The target is an XRE family transcriptional regulator from Pseudonocardiaceae.

Target sequence: MPEPIFEAAAILGARIRARRQELKLSQEQLDGRTGVHWSYLGQVERGLRNPSLRNLLRLADGLEIDLAELVRELPAPPADEGENGPERRPRRV

Starting nanobody binder, numbered sequentially along the chain: DVQLQASGGGSVQAGGSLRLSCVASQNDIFKFVGGWYRQVPGSQRERVALIVNGILYYAGSVEGRFTISRDNAKNSIYLQMNNLKPEDSAVYYCRANGLSSYWGQGTQVTVSS

The predicted pose of the binder on its target:
Amino acid sequence: MPEPIFEAAAILGARIRARRQELKLSQEQLDGRTGVHWSYLGQVERGLRNPSLRNLLRLADGLEIDLAELVRELPAPPADEGENGPERRPRRV
Amino acid sequence: DVQLQASGGGSVQAGGSLRLSCVASQNDIFKFVGGWYRQVPGSQRERVALIVNGILYYAGSVEGRFTISRDNAKNSIYLQMNNLKPEDSAVYYCRANGLSSYWGQGTQVTVSS
Repeated sequence: MPEPIFEAAAILGARIRARRQELKLSQEQLDGRTGVHWSYLGQVERGLRNPSLRNLLRLADGLEIDLAELVRELPAPPADEGENGPERRPRRV
Repeated sequence: DVQLQASGGGSVQAGGSLRLSCVASQNDIFKFVGGWYRQVPGSQRERVALIVNGILYYAGSVEGRFTISRDNAKNSIYLQMNNLKPEDSAVYYCRANGLSSYWGQGTQVTVSS
């Protein structure tokens, strides 16, 4: 089972899923409202994706809430992760 | 209207333990996200411990000392607080689903040195 990419993504995804189920919508029905593909939505709900502002606005609209309700009080991502991107950097001599 | 009731606070000496409980008035309130926050007067409320889709998240200051758990049959979440420090003194709040309408009433924890 893959882990969420970071804590805020997990929380955001759980909020989206909770609201979708409150509205009694399937992922496919929310796709129909928003144009956000249901398989991508499933990954967002599990915290596996970092959705764009565009996708967040589409989702908030289809979920009938202000985007602020989805993102309120999300934690900042860890500042130190990925700072050392030596994998992007060729080996040194 | 969903109501959350936090309880189990109290006074304890440093090094002691407390167990907080939060019970919800409706089923499945903690299904996707539930957690504990704390606030010292004059400061912003800070995240302490969360369960998000079954994954546990802890603030660094409490990791290894605090344990969050959930009992779906009782519509409850718990916070076991061990090795308490004076800096853990705060009003503790529980929250469900991450939306503002699910804040619980707080319970005071006071740790004396």

All structures and binding outcomes here are computed, and none has been checked by experiment.

What Val52→Met produces is weaker predicted binding. In the starting binder, this CDR2 valine packs against the target's helical Ala10 and Ile11. The mutant has no reliable pose, so its contacts are unknown, but methionine may be too long for the space. The starting design remains the running best.

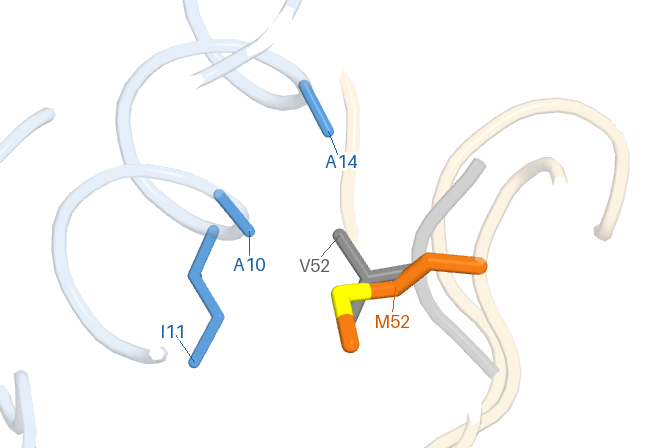
Val52→Met overlaid on the earlier pose near target Ala10, Ile11 and Ala14, with the old side chain gray, the new one orange and target residues blue. Throughout, dashed lines are the polar contacts of just the one model drawn; the discussion ignores those that don't recur across predictions.

The computed verdict on Tyr57→Phe is greatly improved binding. The CDR2 ring keeps its packing on target Glu7 and Ala10 and adds Pro4. Losing the hydroxyl plausibly suits this largely nonpolar patch. In CDR3, binder Asn97 and the Gly98 backbone gain hydrogen bonds to target Arg72, although binder Arg95 also nears that like charge. This mutant becomes the running best.

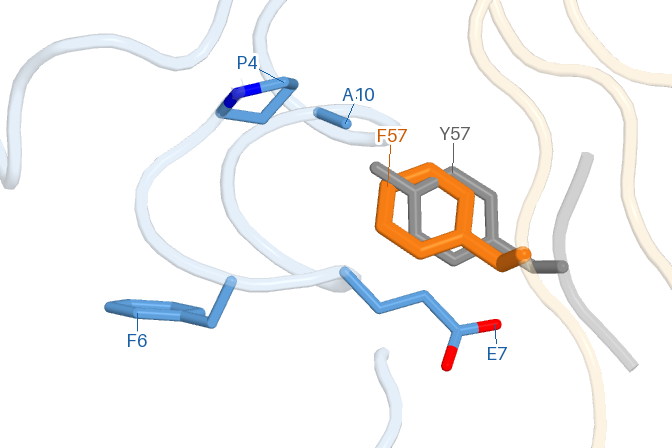
Tyr57→Phe beside target Pro4, Phe6, Glu7 and Ala10.

Predicted binding under Phe57→Ala is severely impaired. The edit removes the ring that lies against target Pro4, Glu7 and Ala10, and no convincing pose emerges. A methyl group probably cannot cover that surface, and Phe57 stays.

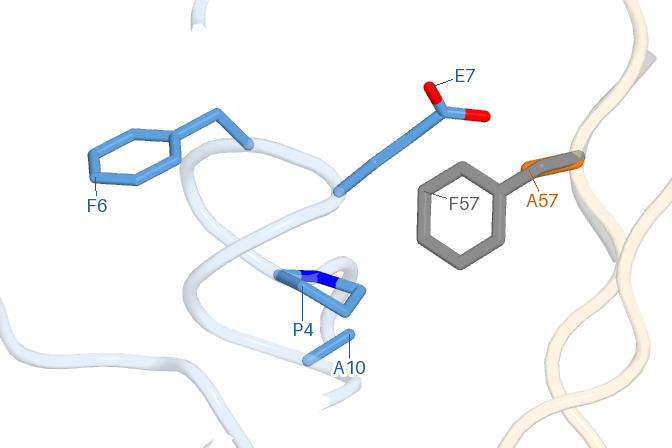
Phe57→Ala beside target Pro4, Phe6, Glu7 and Ala10.

Taken alone, the Asn53→Asp mutant is expected to bind less tightly than the running best. This CDR2 residue trades packing on target Ala14 for a salt bridge with Arg17. The ion pair may not repay the cost of stripping water from a carboxylate beside a nonpolar helix face. Asn53 is kept.

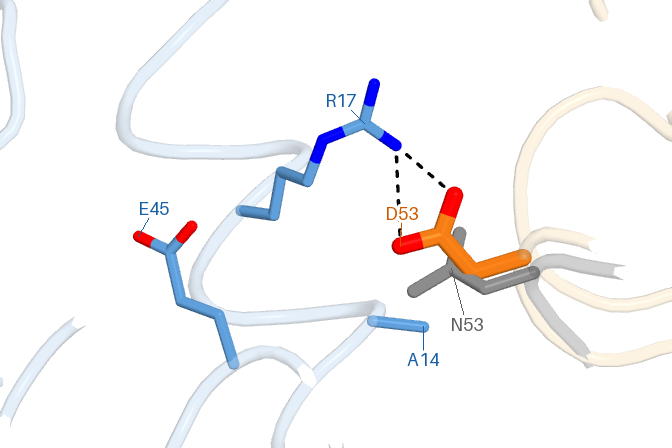
Asn53→Asp with target Ala14, Arg17 and Glu45.

For the Ile55→Ala mutant, the predicted strength of binding grows. Both side chains pack from CDR2 onto Pro4 in a target loop, so isoleucine's extra bulk seems unnecessary. Binder Phe32 also recovers its starting contact with target Gln21, perhaps because the smaller residue lets the nanobody settle differently. The running best now carries Phe57 and Ala55.

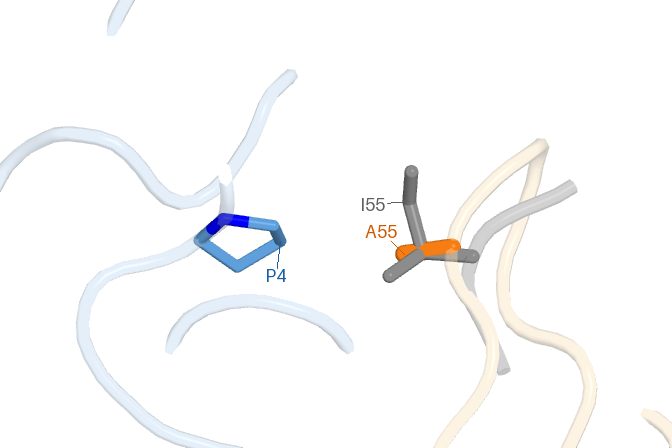
Ile55→Ala next to target Pro4.

In the Asn97→Asp mutant, the modelled bond with the target is weaker than in the running best. The CDR3 asparagine hydrogen-bonds to target Arg15 and Arg72, and aspartate forms salt bridges with both instead. However, binder Gly98 loses its backbone hydrogen bonds to those arginines, Asn53 leaves target Ala14, and Arg95 approaches the like-charged target Arg15. These costs appear to outweigh the ion pairs and some new packing by binder Leu50 and Leu99, so Asn97 stays.

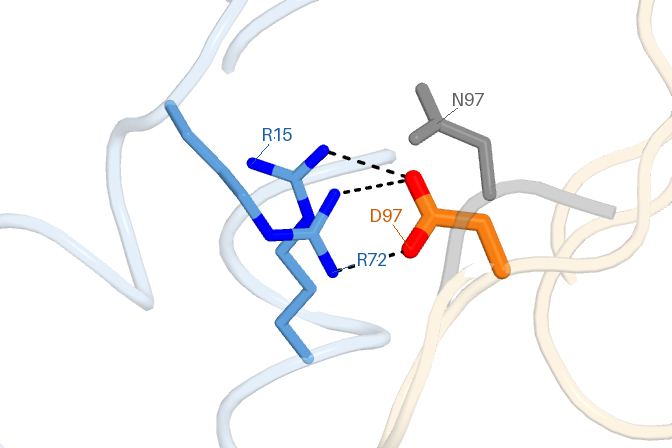
Asn97→Asp with target Arg15 and Arg72.

What Phe32→Tyr produces is essentially unaltered predicted binding. The CDR1 ring still rests on target Arg17 and Ala18, while its packing on Gln21 becomes a hydrogen bond. The exchange looks about even, and the running best keeps Phe32.

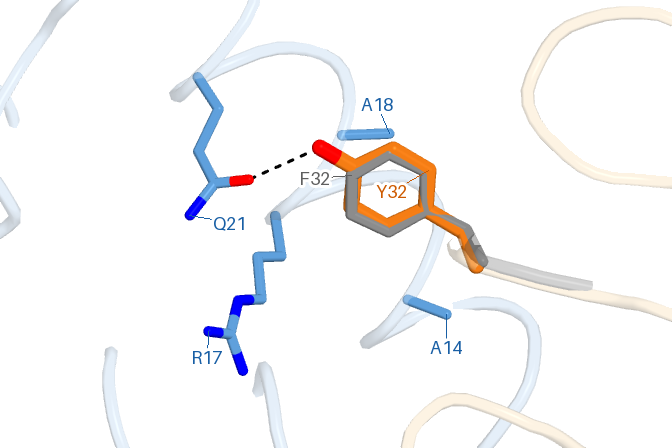
Phe32→Tyr beside target Ala14, Arg17, Ala18 and Gln21.

The computed verdict on Gly98→Phe is sharply reduced binding. This CDR3 glycine hydrogen-bonds through its backbone to target Arg15 and Arg72, whereas the mutant cannot be placed with confidence. A side chain here may crowd the target helix or distort the loop that presents those bonds. Gly98 is retained.

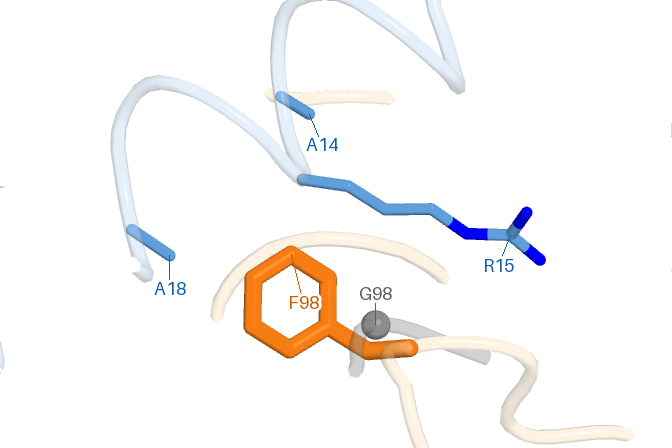
Gly98→Phe near target Ala14, Arg15 and Ala18.

Predicted binding under Val33→Ile is heavily impaired. In CDR1, valine only grazes target Ile11 and Ala14, and isoleucine packs against both. Yet binder Phe32 loses target Gln21 and binder Asn53 loses Ala14, even as Arg95 moves clear of the target's Arg72. The extra carbon may wedge the surfaces apart, though these contacts hardly account for so large a drop. Val33 stays.

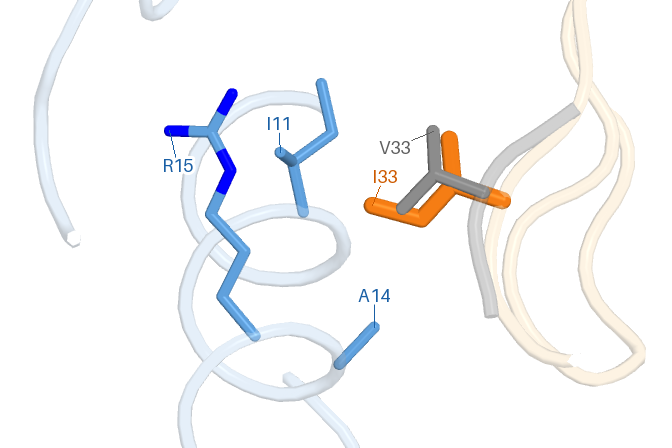
Val33→Ile with target Ile11, Ala14 and Arg15.

On its own, the Leu99→Asp mutant is expected to bind far less tightly than the running best. The CDR3 leucine lies against target Arg15, Ala18 and Arg19, and its backbone hydrogen-bonds to Arg72. With aspartate there is no dependable pose. Despite their charge, the arginines probably offer this position their nonpolar stems, which suit leucine better than a short carboxylate. Leu99 is kept.

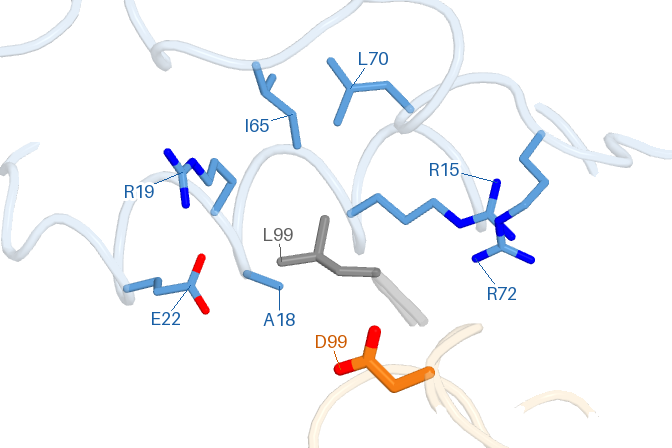
Leu99→Asp overlaid on the earlier pose among target Arg15, Ala18, Arg19 and Arg72.

For the Val52→Phe mutant, the predicted strength of binding shrinks drastically. A large ring replaces the valine that fits against target Ala10 and Ile11, and the complex has no well-defined arrangement. Together with the methionine result, this suggests limited room against the helix. Val52 remains.

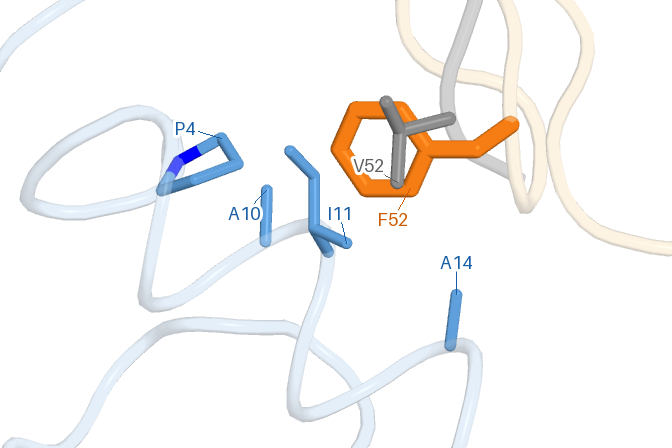
Val52→Phe near target Pro4, Ala10, Ile11 and Ala14.

In the Arg95→Glu mutant, the modelled bond with the target is much weaker than in the running best. The CDR3 arginine sits near the like-charged target Arg72 but forms a salt bridge with Glu73. Reversing the charge yields no trustworthy pose. Pairing with Glu73 seems to matter more than avoiding Arg72, so Arg95 stays.

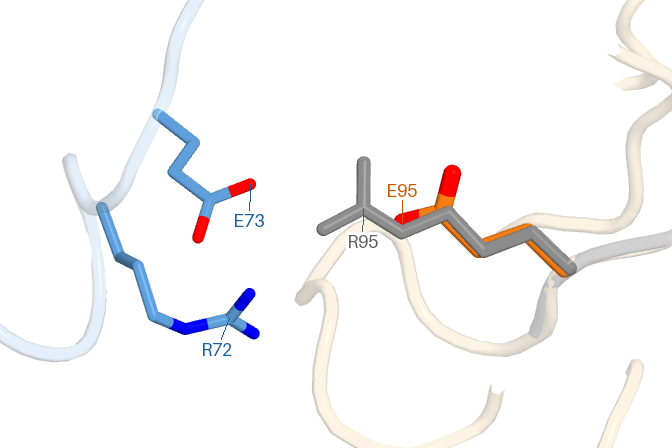
Arg95→Glu overlaid on the earlier pose beside target Arg72 and Glu73.

What Val52→Ala produces is about the same predicted binding. Alanine keeps target Ala10 but no longer reaches Ile11, which binder Val33 and Leu50 now cover. Binder Phe57 adds target Phe6, while framework Arg47 loses its packing on target Glu7. Neighbors apparently compensate for a smaller residue here more easily than they make room for a larger one. The running best keeps valine.

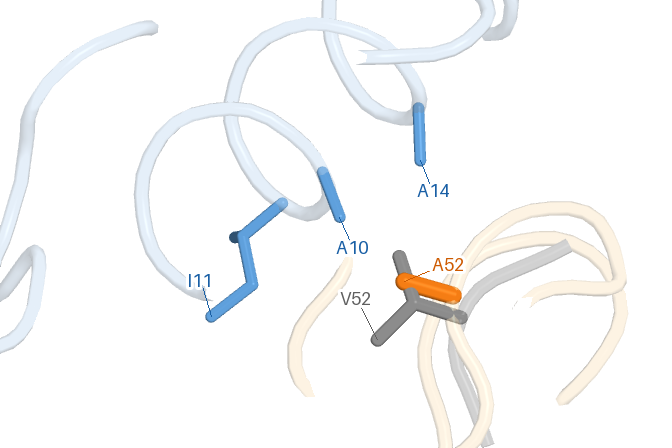
Val52→Ala with target Ala10, Ile11 and Ala14.

The computed verdict on Leu99→Phe is greatly reduced binding. The ring keeps target Arg19 and reaches Ile65 and Glu69, but leucine's packing on Arg15 and Ala18 is gone, as is the backbone hydrogen bond to Arg72. This site appears to need leucine's shape as well as its nonpolar character, and the edit is dropped.

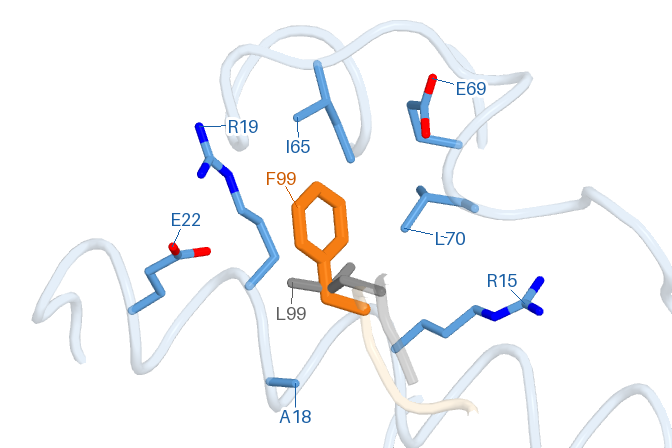
Leu99→Phe among target Arg15, Ala18, Arg19, Ile65 and Glu69.

Predicted binding under Gly98→Trp is severely impaired. As with phenylalanine, no credible pose replaces the one in which the glycine backbone bonds to target Arg15 and Arg72. The indole probably has nowhere to go in so close an approach. Gly98 stays.

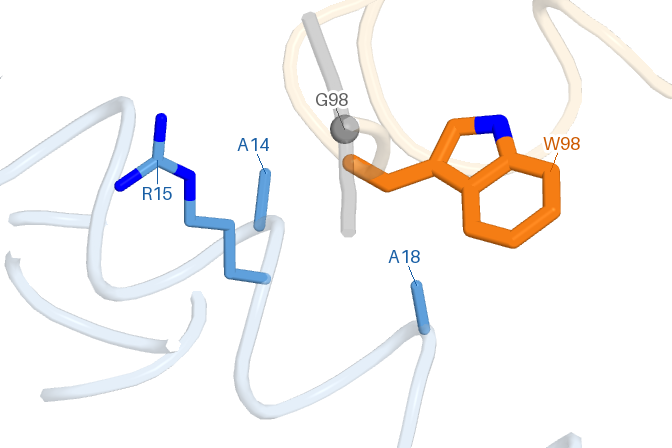
Gly98→Trp near target Ala14, Arg15 and Ala18.

By itself, the Phe57→Leu mutant is expected to bind much less tightly than the running best. Leucine holds on to target Glu7 but misses Pro4 and Ala10. Binder Val52 also loses target Ile11, and Asn97 loses its backbone hydrogen bond to target Arg15. New contacts from binder Leu50 to target Ile11 and from Asn53 to the target's Glu45 backbone do not appear to compensate. The patch seems to need a broad, flat ring, and Phe57 is kept.

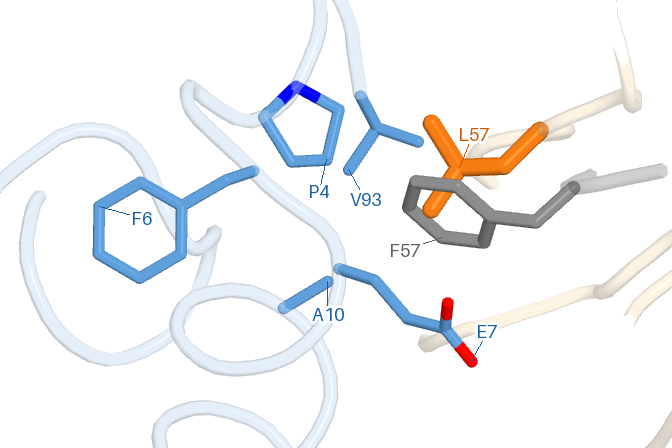
Phe57→Leu beside target Pro4, Phe6, Glu7 and Ala10.

For the Gly98→Glu mutant, the predicted strength of binding falls steeply. Glutamate packs on target Ile11 and Arg15 and forms a salt bridge with the latter, but glycine's backbone hydrogen bonds disappear and the pose shifts. Binder Phe32 comes off target Ala18 and Gln21, and binder Arg47 moves from packing on target Glu7 to Ile11, close to the like-charged Arg15. Even a complementary charge seems unable to pay for adding a side chain here, so the edit is not kept.

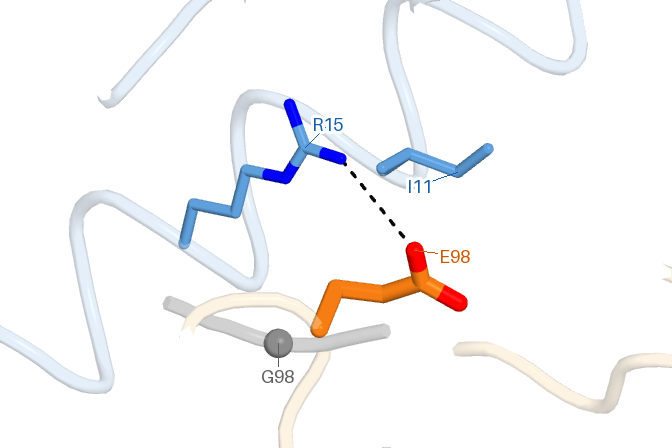
Gly98→Glu with target Ile11 and Arg15.

The best design overall carries Tyr57→Phe and Ile55→Ala. It is predicted to bind far better than the starting design, with moderate confidence in its modelled interface.

Final sequence: DVQLQASGGGSVQAGGSLRLSCVASQNDIFKFVGGWYRQVPGSQRERVALIVNGALFYAGSVEGRFTISRDNAKNSIYLQMNNLKPEDSAVYYCRANGLSSYWGQGTQVTVSS

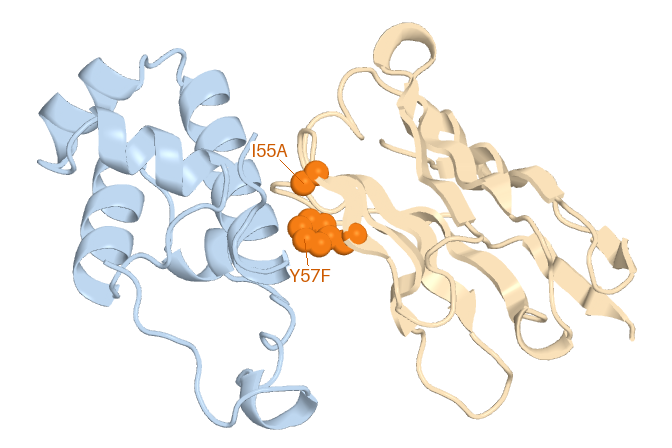
The final complex, with the target pale blue, the binder pale orange and the side chains that differ from the start as orange spheres.

The predictions favor a binder that fits closely along the target helix from Glu7 to Gln21 and reaches the loop residues Pro4, Arg72 and Glu73. In CDR2, they favor phenylalanine at 57 over target Pro4, Glu7 and Ala10, alanine at 55, valine or alanine at 52, and neutral asparagine at 53. In CDR1, either phenylalanine or tyrosine serves at 32, and valine is preferred to isoleucine at 33. Framework Arg47 pairs with target Glu7 in the model, though it is never edited.

In CDR3, the predictions favor Arg95 opposite target Glu73, Asn97 and Gly98 hydrogen-bonding to target Arg15 and Arg72, and Leu99 against target Arg15, Ala18 and Arg19. They argue against extra bulk at binder positions 33, 52, 98 and 99, and against removing the ring at 57. They also argue against adding acids simply because the target is rich in arginine: every acidic edit tried lowers predicted binding, even those that form salt bridges.